A nanobody against BEN domain-containing protein 5, reviewed mutation by mutation

The target is BEN domain-containing protein 5, of which the sequence may be a single domain: MPTEETGSTPKGDSSEPILLQFHTGRRRQVHLGSGIWVDEEKWHQLQVTQGDSKYTKNLAVMIWGTDVLKNRSVTGVATKKKKDAIPKPPLSPHKLSIVRECLYDRIAQETVDETEIAQRLSKVNKYICEKIMDINKSCKNEERREAKYNLQ
The starting binder is a nanobody, numbered sequentially along the chain shown: QVQLVESGGGVVQAGGSLRLSCAASGSFSDINSVAWYRQAPGNVRRLVAAIAMKVGKTNYEDSVRGRFTISRDNAENTVSLQMNSLKPEDTAIYYCNVRLPRFLRSDEPHSWGQGTQVTVSS

Backbone model:
């Protein structure tokens, strides 16, 4: 099932490699700025997502991926509740700004009330933090399943 | 990339009406919002009215509320500003402004028209 097509570039020694790219069936991409590209079909599906929270969480996964997100914090603040909690590096500010701008675009299509826009945008970091916590909860559940096997 | 053409300006007596129109070379379907700004001589450009293009929610400067109406016509691909009960203080150059989504802009989130003069005589 995870046998995907090769990720190799269509870079050949041909003098006309661009024409071959149109025939290779390459997935189309959307550029969000600063070299950040996302899959076009996933981008369109994201645009019909209902709710700022779900939109923001799905966009964060598209930009960073779950593996990166689980190892980061939005602000870099470590919890004080566990001694072995290592401070996680913060998410990239420029990628955060892309998320904020994408959400702004969504909000700005729905309202022109600057107070509403500011209020809804203020929750971006909260939503991403919630997603990171959800990812880490899933990883912790897998660790518990492995520990269960060791009791036998 | 999106070019705007404003029309409908002119000279009118106080109490009269004008209808400004803003047309885009591309589709308004992907634009976040459209707004009208105005600038009187020696003053800063100020927001007059705005409309969110997906759901049509509007906002107005207090001095024009109840006199001006911003509306969209998706079939005509235009946004209009109906200006009623005009006053000499409404005299200004009126600019159409569109706010572009991130994927349609390079480095500029706004696109502006050339402006259309509205002059209200007493």
């Amino acid at each position: 099932m995870p046998t995907e097509e090769t990720g190799s570039t269509p870079k050949g020694d041909s003098s006309e490699p661009i024409l071959l790219q149109f025939h290779t069936g390459r997935r189309r991409q959307v550029h969000l700025g600063s070299g950040i590209w996302v899959d076009e079909e996933k981008w369109h599906q994201l645009q019909v997502t209902q709710g700022d929270s779900k939109y923001t969480k799905n966009l964060a996964v598209m930009i960073w991926g779950t593996d990166v997100l689980k190892n980061r914090s939005v602000t870099g603040v470590a919890t004080k509740k566990k001694k072995d909690a290592i401070p996680k590096p913060p998410l990239s500010p420029h990628k955060l700004s892309i998320v904020r701008e994408c959400l702004y675009d969504r909000i700005a299509q729905e309202t022109v009330d600057e107070t509403e826009i500011a209020q809804r945008l203020s929750k971006v970091n909260k939503y991403i933090c919630e997603k990171i916590m959800d990812i880490n909860k899933s990883c912790k559940n897998e660790e518990r399943r492995e520990a269960k096997y060791n009791l036998q | 990339q999106v070019q705007l053409v404003e029309s409908g300006g002119g000279v009118v007596q106080a109490g009269g009406s004008l209808r400004l129109s803003c047309a885009a070379s591309g589709s308004f379907s992907d634009i976040n919002s459209v707004a009208w700004y105005r600038q009187a001589p020696g003053n800063v450009r100020r927001l007059v009215a705005a409309i969110a293009m997906k759901v049509g929610k509007t906002n107005y400067e207090d001095s024009v509320r109840g006199r001006f109406t911003i509306s969209r016509d998706n079939a005509e691909n235009t946004v209009s500003l109906q200006m009623n009960s005009l006053k000499p203080e409404d005299t200004a150059i009126y600019y159409c402004n569109v706010r572009l989504p991130r994927f349609l802009r390079s480095d500029e989130p706004h696109s502006w028209g050339q402006g259309t003069q509205v002059t209200v005589s007493s």
The structures and binding effects described here are all model predictions, not experimental findings.

The first round made one mutation, F103Y, in CDR3. In the starting design, which was also the first working design, the binder's Phe103 packed against the target's Trp43. The tyrosine version was inferior by the score, so Phe103 stayed. The model gave no placement of Tyr103 reliable enough to read, so the contacts do not explain the result. All that changed chemically was one added hydroxyl on an aromatic ring.

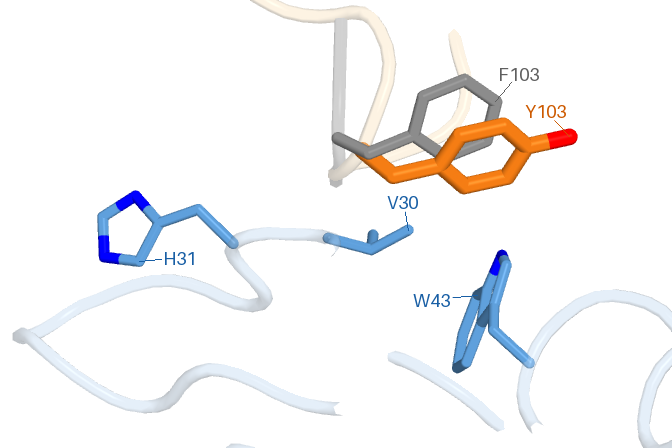
Close-up of F103Y, with the old side chain in gray, the new one in orange and the target's Val30, His31 and Trp43 in blue. Throughout, dashed lines are the polar contacts of just the one model drawn; only those that persist from model to model count as bonds in the text.

Round two combined K54L in CDR2 with P101L in CDR3. The binder's Lys54 had paired backbone to backbone with the target's Gln109 and lain against it, while Pro101 rested on Asp105. The double mutant was predicted to be deleterious, and the working design did not change. Neither leucine was placed with confidence. Losing the lysine's charge beside a polar patch may have hurt, but the two changes cannot be separated.

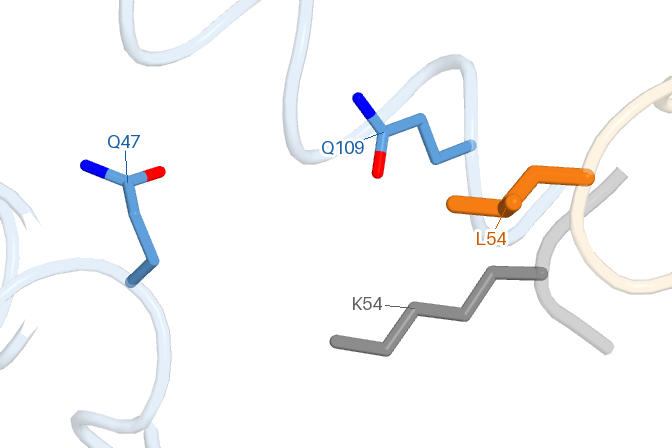
Close-up of K54L beside the target's Gln47 and Gln109.

Round three paired N59D in CDR2 with R102K in CDR3. Asn59 had only grazed the target's Val112. Arg102 was far busier: its side chain formed a salt bridge with Glu101 and a hydrogen bond to the backbone of Leu32, and its own backbone bonded to Asp105. The pair ranked lower and was set aside. No dependable contacts could be read for either new residue. One possible reason is that Asp59 brought a negative charge to a site already rich in acidic residues.

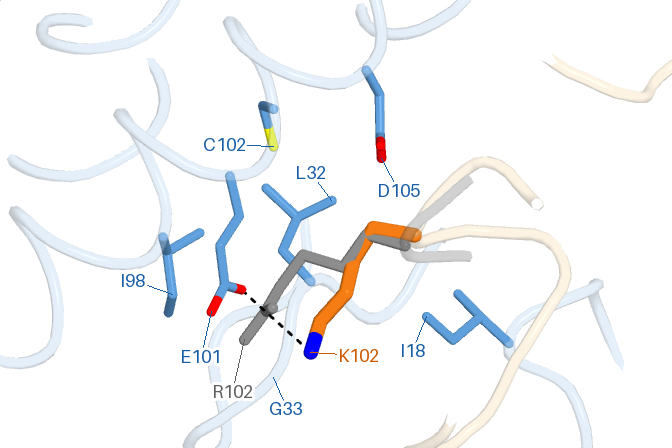
Close-up of R102K, with the target's Leu32, Gly33, Glu101, Cys102 and Asp105 among the residues drawn.

Round four joined L100F to R102E, both in CDR3. Leu100 had made only slight contact with the target's Asp105, and Arg102 still held the contacts just described. This version was expected to be a weaker binder, and the working design stood. The model was unsure of both new side chains. Still, a glutamate at 102 would face the target's Glu101 with like charge, a likely cause of trouble, though L100F may have contributed.

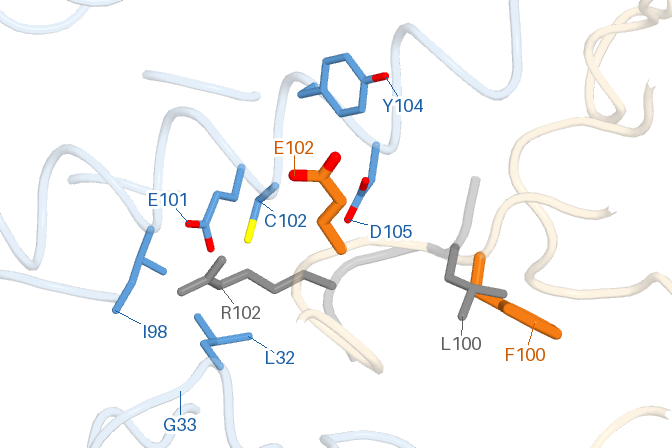
Close-up of R102E and L100F near the target's Leu32, Glu101, Tyr104 and Asp105.

Round five brought S33N in CDR1 together with V55N in CDR2. Ser33 had lightly touched the target's Ala108 and Val112, and Val55 had packed on Glu110. The double mutant ranked far higher and became the working design. Asn33 now bonded through its side chain to the backbone of Ala108 and packed on Val112, while Asn55 bonded through its side chain to the backbone of Glu110 and kept the packing there. Two polar side chains meeting polar backbone is a plausible reason, but this round alone cannot divide the gain between them.

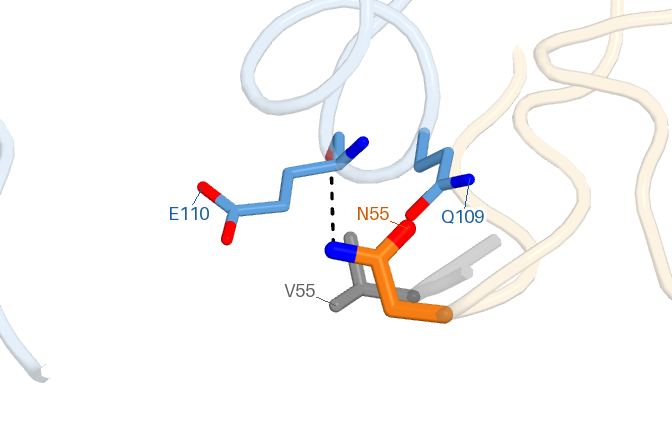
Close-up of V55N beside the target's Gln109 and Glu110.

Round six changed only the new CDR1 residue: N33G. It put at stake the hydrogen bond to the backbone of Ala108 and the packing on Val112. Binding was predicted to weaken greatly, and Asn33 was kept. Glycine has no side chain with which to make either contact, which probably accounts for much of the drop, although its own position was not modelled confidently.

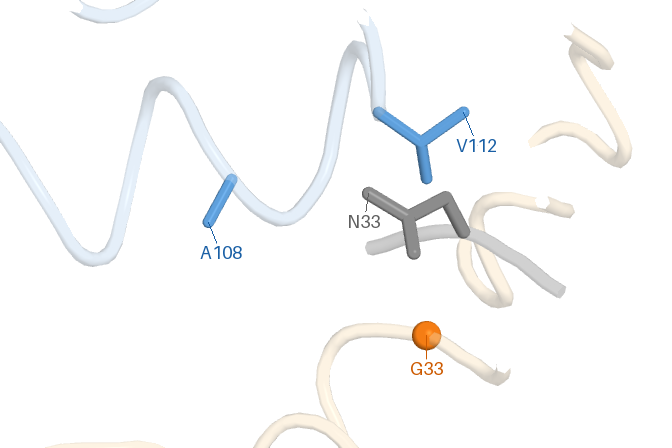
Close-up of N33G beside the target's Ala108 and Val112.

Round seven put T58R in CDR2 alongside R102N in CDR3. Thr58 had just brushed Val112, whereas Arg102 had its salt bridge to Glu101 and its hydrogen bonds to Leu32 and Asp105. By the score this pair was far inferior, and neither mutation was adopted. The new contacts could not be resolved. Asparagine is uncharged and so cannot form a salt bridge with Glu101, which may be part of the reason; the share due to T58R is unknown.

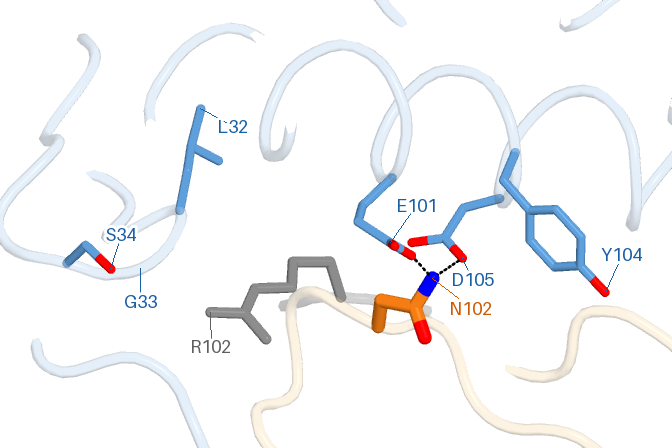
Close-up of R102N near the target's Leu32, Gly33, Glu101, Tyr104 and Asp105.

Round eight combined N55T in CDR2 with L104G in CDR3. Asn55 held the backbone of Glu110 through its side chain, and Leu104 had no steady contact with the target. The result was predicted to be beneficial, and both mutations entered the working design. Thr55 kept the hydrogen bond and the packing at Glu110, and Gly104 gained a backbone-to-backbone hydrogen bond with His31, while Pro101 lost its packing on Asp105. The added bond may have helped, but the two mutations were never scored apart.

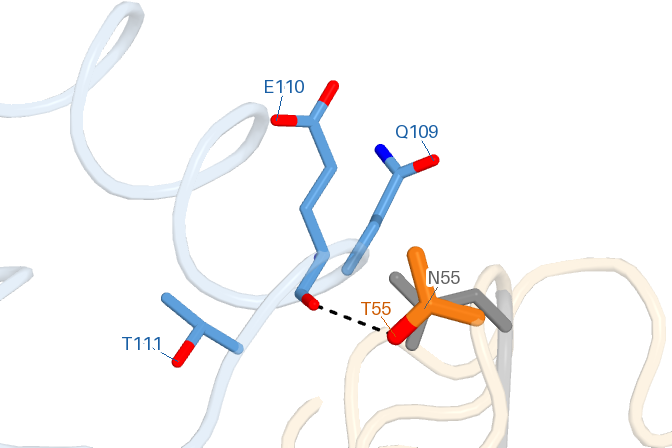
Close-up of N55T beside the target's Gln109, Glu110 and Thr111.

Round nine set K54V beside N59M, both in CDR2. Lys54 now had a salt bridge with Glu110 as well as its backbone pairing and packing at Gln109; Asn59 barely reached Val112. This version ranked far lower, so the working design was retained. Val54 kept both contacts with Gln109 but could not keep the salt bridge. Met59 did pack on Val112, and Lys57 picked up a salt bridge with Glu116, yet neither made up the difference. The lost charge pair at Glu110 is the likeliest reason, with N59M a possible contributor.

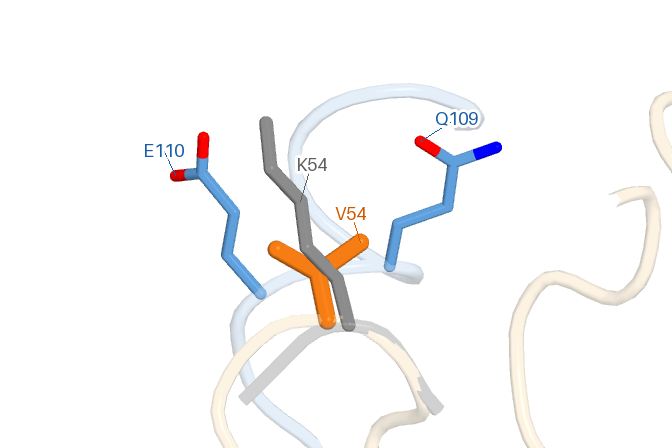
Close-up of K54V beside the target's Gln109 and Glu110.

Round ten made P101Y and F103L in CDR3. Pro101 was only lightly in touch with Asp105, but Phe103 packed on Val30, Leu32 and Trp43, and its backbone bonded to Asp105. The double mutant was inferior by the score and went no further. Tyr101 packed on Asp105. Leu103 kept Trp43 and added Cys102, but lost Val30, Leu32 and the backbone bond. A smaller, non-aromatic side chain probably fills this greasy patch less well.

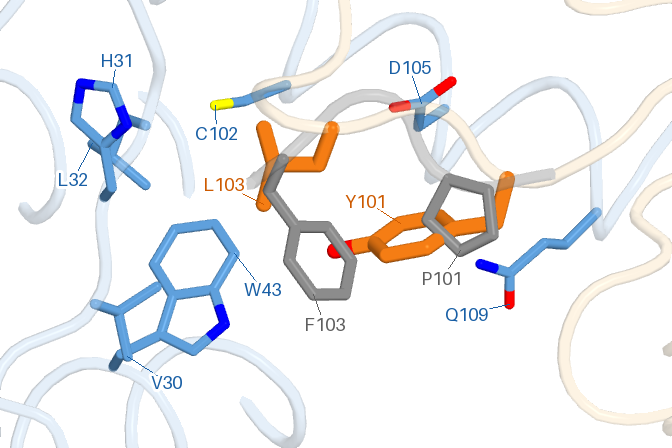
Close-up of F103L and P101Y, with the target's Val30, Leu32, Trp43, Cys102 and Asp105 among the residues drawn.

Round eleven was R99Y in CDR3. Arg99 packed on the target's Tyr104 and formed a salt bridge with Asp105. The change was predicted to be neutral, and Arg99 remained. Tyr99 still packed on Tyr104, added Ala108, and replaced the salt bridge with a hydrogen bond to Asp105. One set of contacts seems to have offset the other.

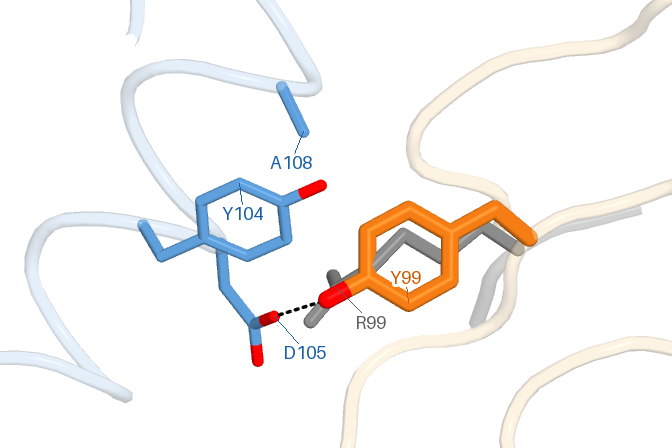
Close-up of R99Y beside the target's Tyr104, Asp105 and Ala108.

Round twelve paired M53N in CDR2 with R102K in CDR3. Met53 scarcely met Gln109; Arg102 packed on Glu101 with a salt bridge and bonded to Asp105 through its backbone. The score hardly moved, and the working design was left alone. Asn53 touched Gln109 as lightly as before. Lys102 kept the packing and the backbone bond but not the modelled salt bridge. Lysine's positive charge still suits the acidic surroundings, which may be why little was lost.

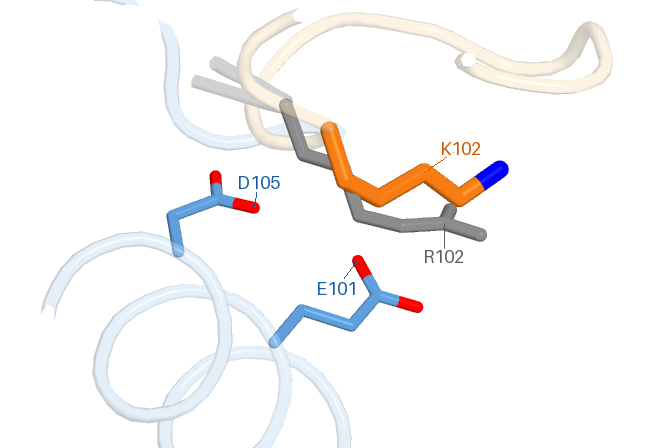
Close-up of R102K beside the target's Glu101 and Asp105.

Round thirteen was A52P in CDR2, where Ala52 packed on Glu110 and Thr111. Proline was predicted to weaken binding, and the alanine stayed. Yet Pro52 kept both neighbors and added Gln109, so the contacts do not explain the loss. More contact did not mean a better rank.

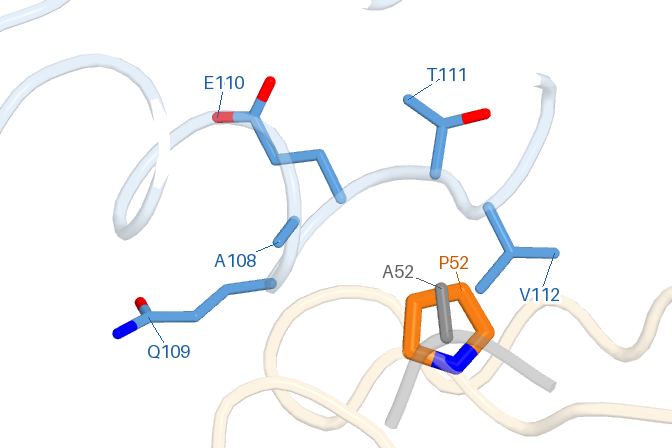
Close-up of A52P, with the target's Gln109, Glu110 and Thr111 among the residues drawn.

Round fourteen combined K57R in CDR2 with G104N in CDR3. Lys57 lightly touched a cluster that included Glu110 and Glu116, and Gly104 held its backbone pairing with His31. The pair ranked about level with the working design, which was not replaced. Arg57 formed a salt bridge with Glu116, Pro101 packed on Asp105 again, and Arg102 regained its hydrogen bond to the backbone of Leu32, but Asn104 had no steady contact. Gains and losses appear to have balanced.

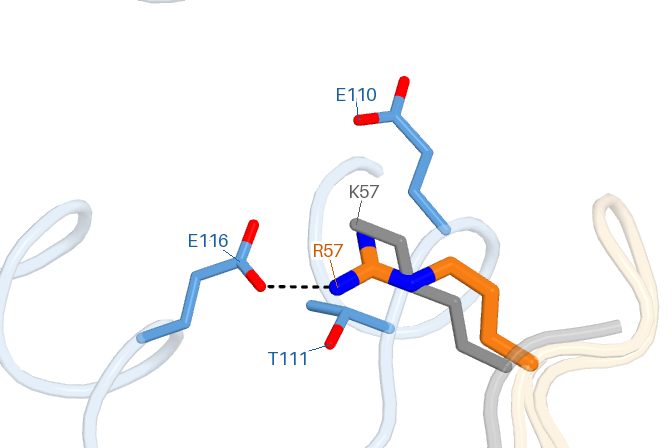
Close-up of K57R beside the target's Glu110, Thr111 and Glu116.

Round fifteen joined N33A in CDR1 to P101R in CDR3. Asn33 had its side-chain bond to the backbone of Ala108 and its packing on Val112; Pro101 only skimmed Asp105. The combination was expected to be a weaker binder, and it was dropped. Ala33 could not make the hydrogen bond and hardly met Val112. Arg101 lightly touched Asp105 and Gln109, Phe103 gained packing on Cys102, and Arg99 lost its salt bridge with Asp105. The missing bond at 33 is a likely factor, but not an isolated one.

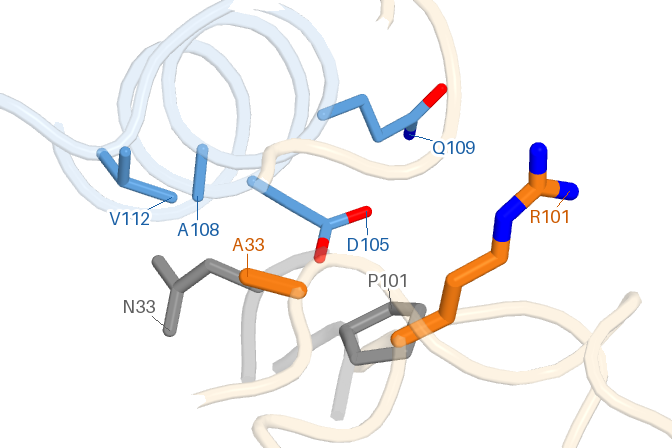
Close-up of N33A and P101R near the target's Asp105, Ala108, Gln109 and Val112.

Round sixteen was L100I in CDR3, at a residue that made only passing contact with Asp105. It was predicted to make no real difference, and Leu100 was kept. Ile100 touched Asp105 just as faintly, while Phe103 gained packing there. Swapping one greasy side chain for another of the same size, at a spot that hardly meets the target, would be expected to matter little.

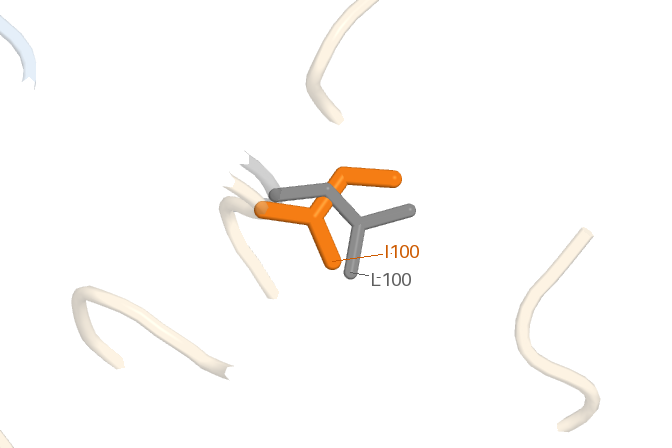
Close-up of L100I, where no target residue lies near enough to be drawn.

Round seventeen returned to F103Y, now in a background carrying Asn33, Thr55 and Gly104. Phe103 packed on Val30, Leu32 and Trp43, with its backbone bonded to Asp105. This time the mutation ranked higher, and Tyr103 joined the working design. All the listed contacts of Phe103 were preserved, so they do not show where the gain came from. The same mutation had scored worse in the starting design, which suggests that its value depends on the surrounding residues.

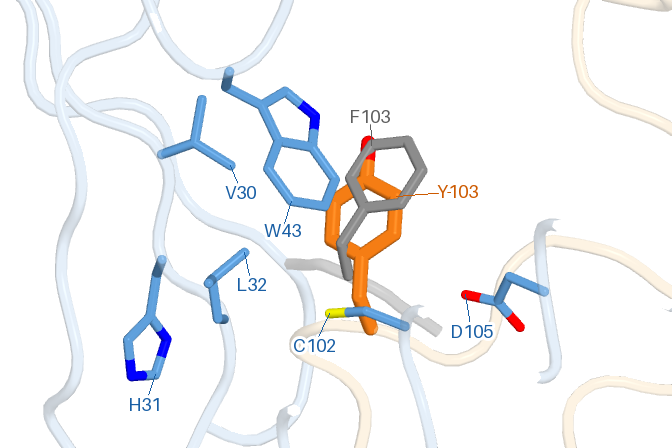
Close-up of F103Y, with the target's Val30, Leu32, Trp43 and Asp105 among the residues drawn.

The best design overall carries S33N, V55T, F103Y and L104G, and is predicted to bind far more strongly than the start: QVQLVESGGGVVQAGGSLRLSCAASGSFSDINNVAWYRQAPGNVRRLVAAIAMKTGKTNYEDSVRGRFTISRDNAENTVSLQMNSLKPEDTAIYYCNVRLPRYGRSDEPHSWGQGTQVTVSS

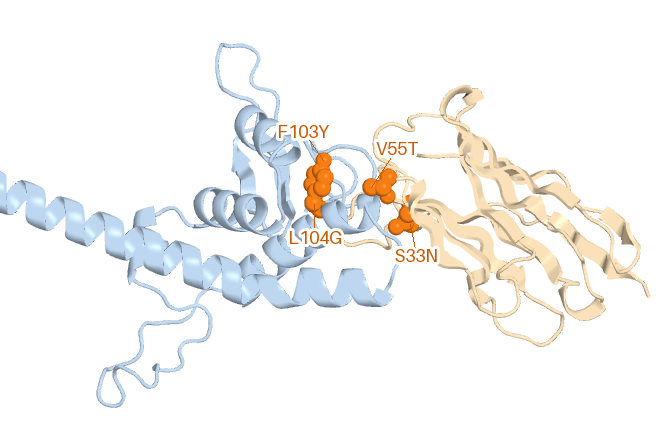
The whole final complex, with the target in pale blue, the binder in pale orange and the side chains that differ from the start as orange spheres.

For this target, the predictions favor a binder that offers polar side chains to exposed backbone, positive charge to acidic residues and an aromatic ring to the greasy patch. At 33, asparagine is the best supported choice: it reaches the backbone of Ala108, and removing it alone cost a great deal. At 55, a small polar residue such as threonine or asparagine can bond to the backbone of Glu110, though neither was tested by itself.

Position 54 appears to want lysine, near Glu110 and Gln109; leucine and valine both ranked lower, each alongside a second mutation. Position 102 seems to need a positive charge facing Glu101. Arginine is the safer choice, since lysine was neutral in one pairing and worse in another, and the pairs with glutamate or asparagine fell. Position 103 calls for an aromatic residue against Val30, Leu32 and Trp43, with tyrosine favored only in the later background. At 99, arginine and tyrosine look interchangeable.

Glycine at 104 is acceptable but not proven essential. Proline at 52 is best avoided, and so, more tentatively, are replacements for Pro101, since leucine, tyrosine and arginine there all came in lower-ranked pairs. Above all, a longer list of contacts should not be taken as a sign of a better binder.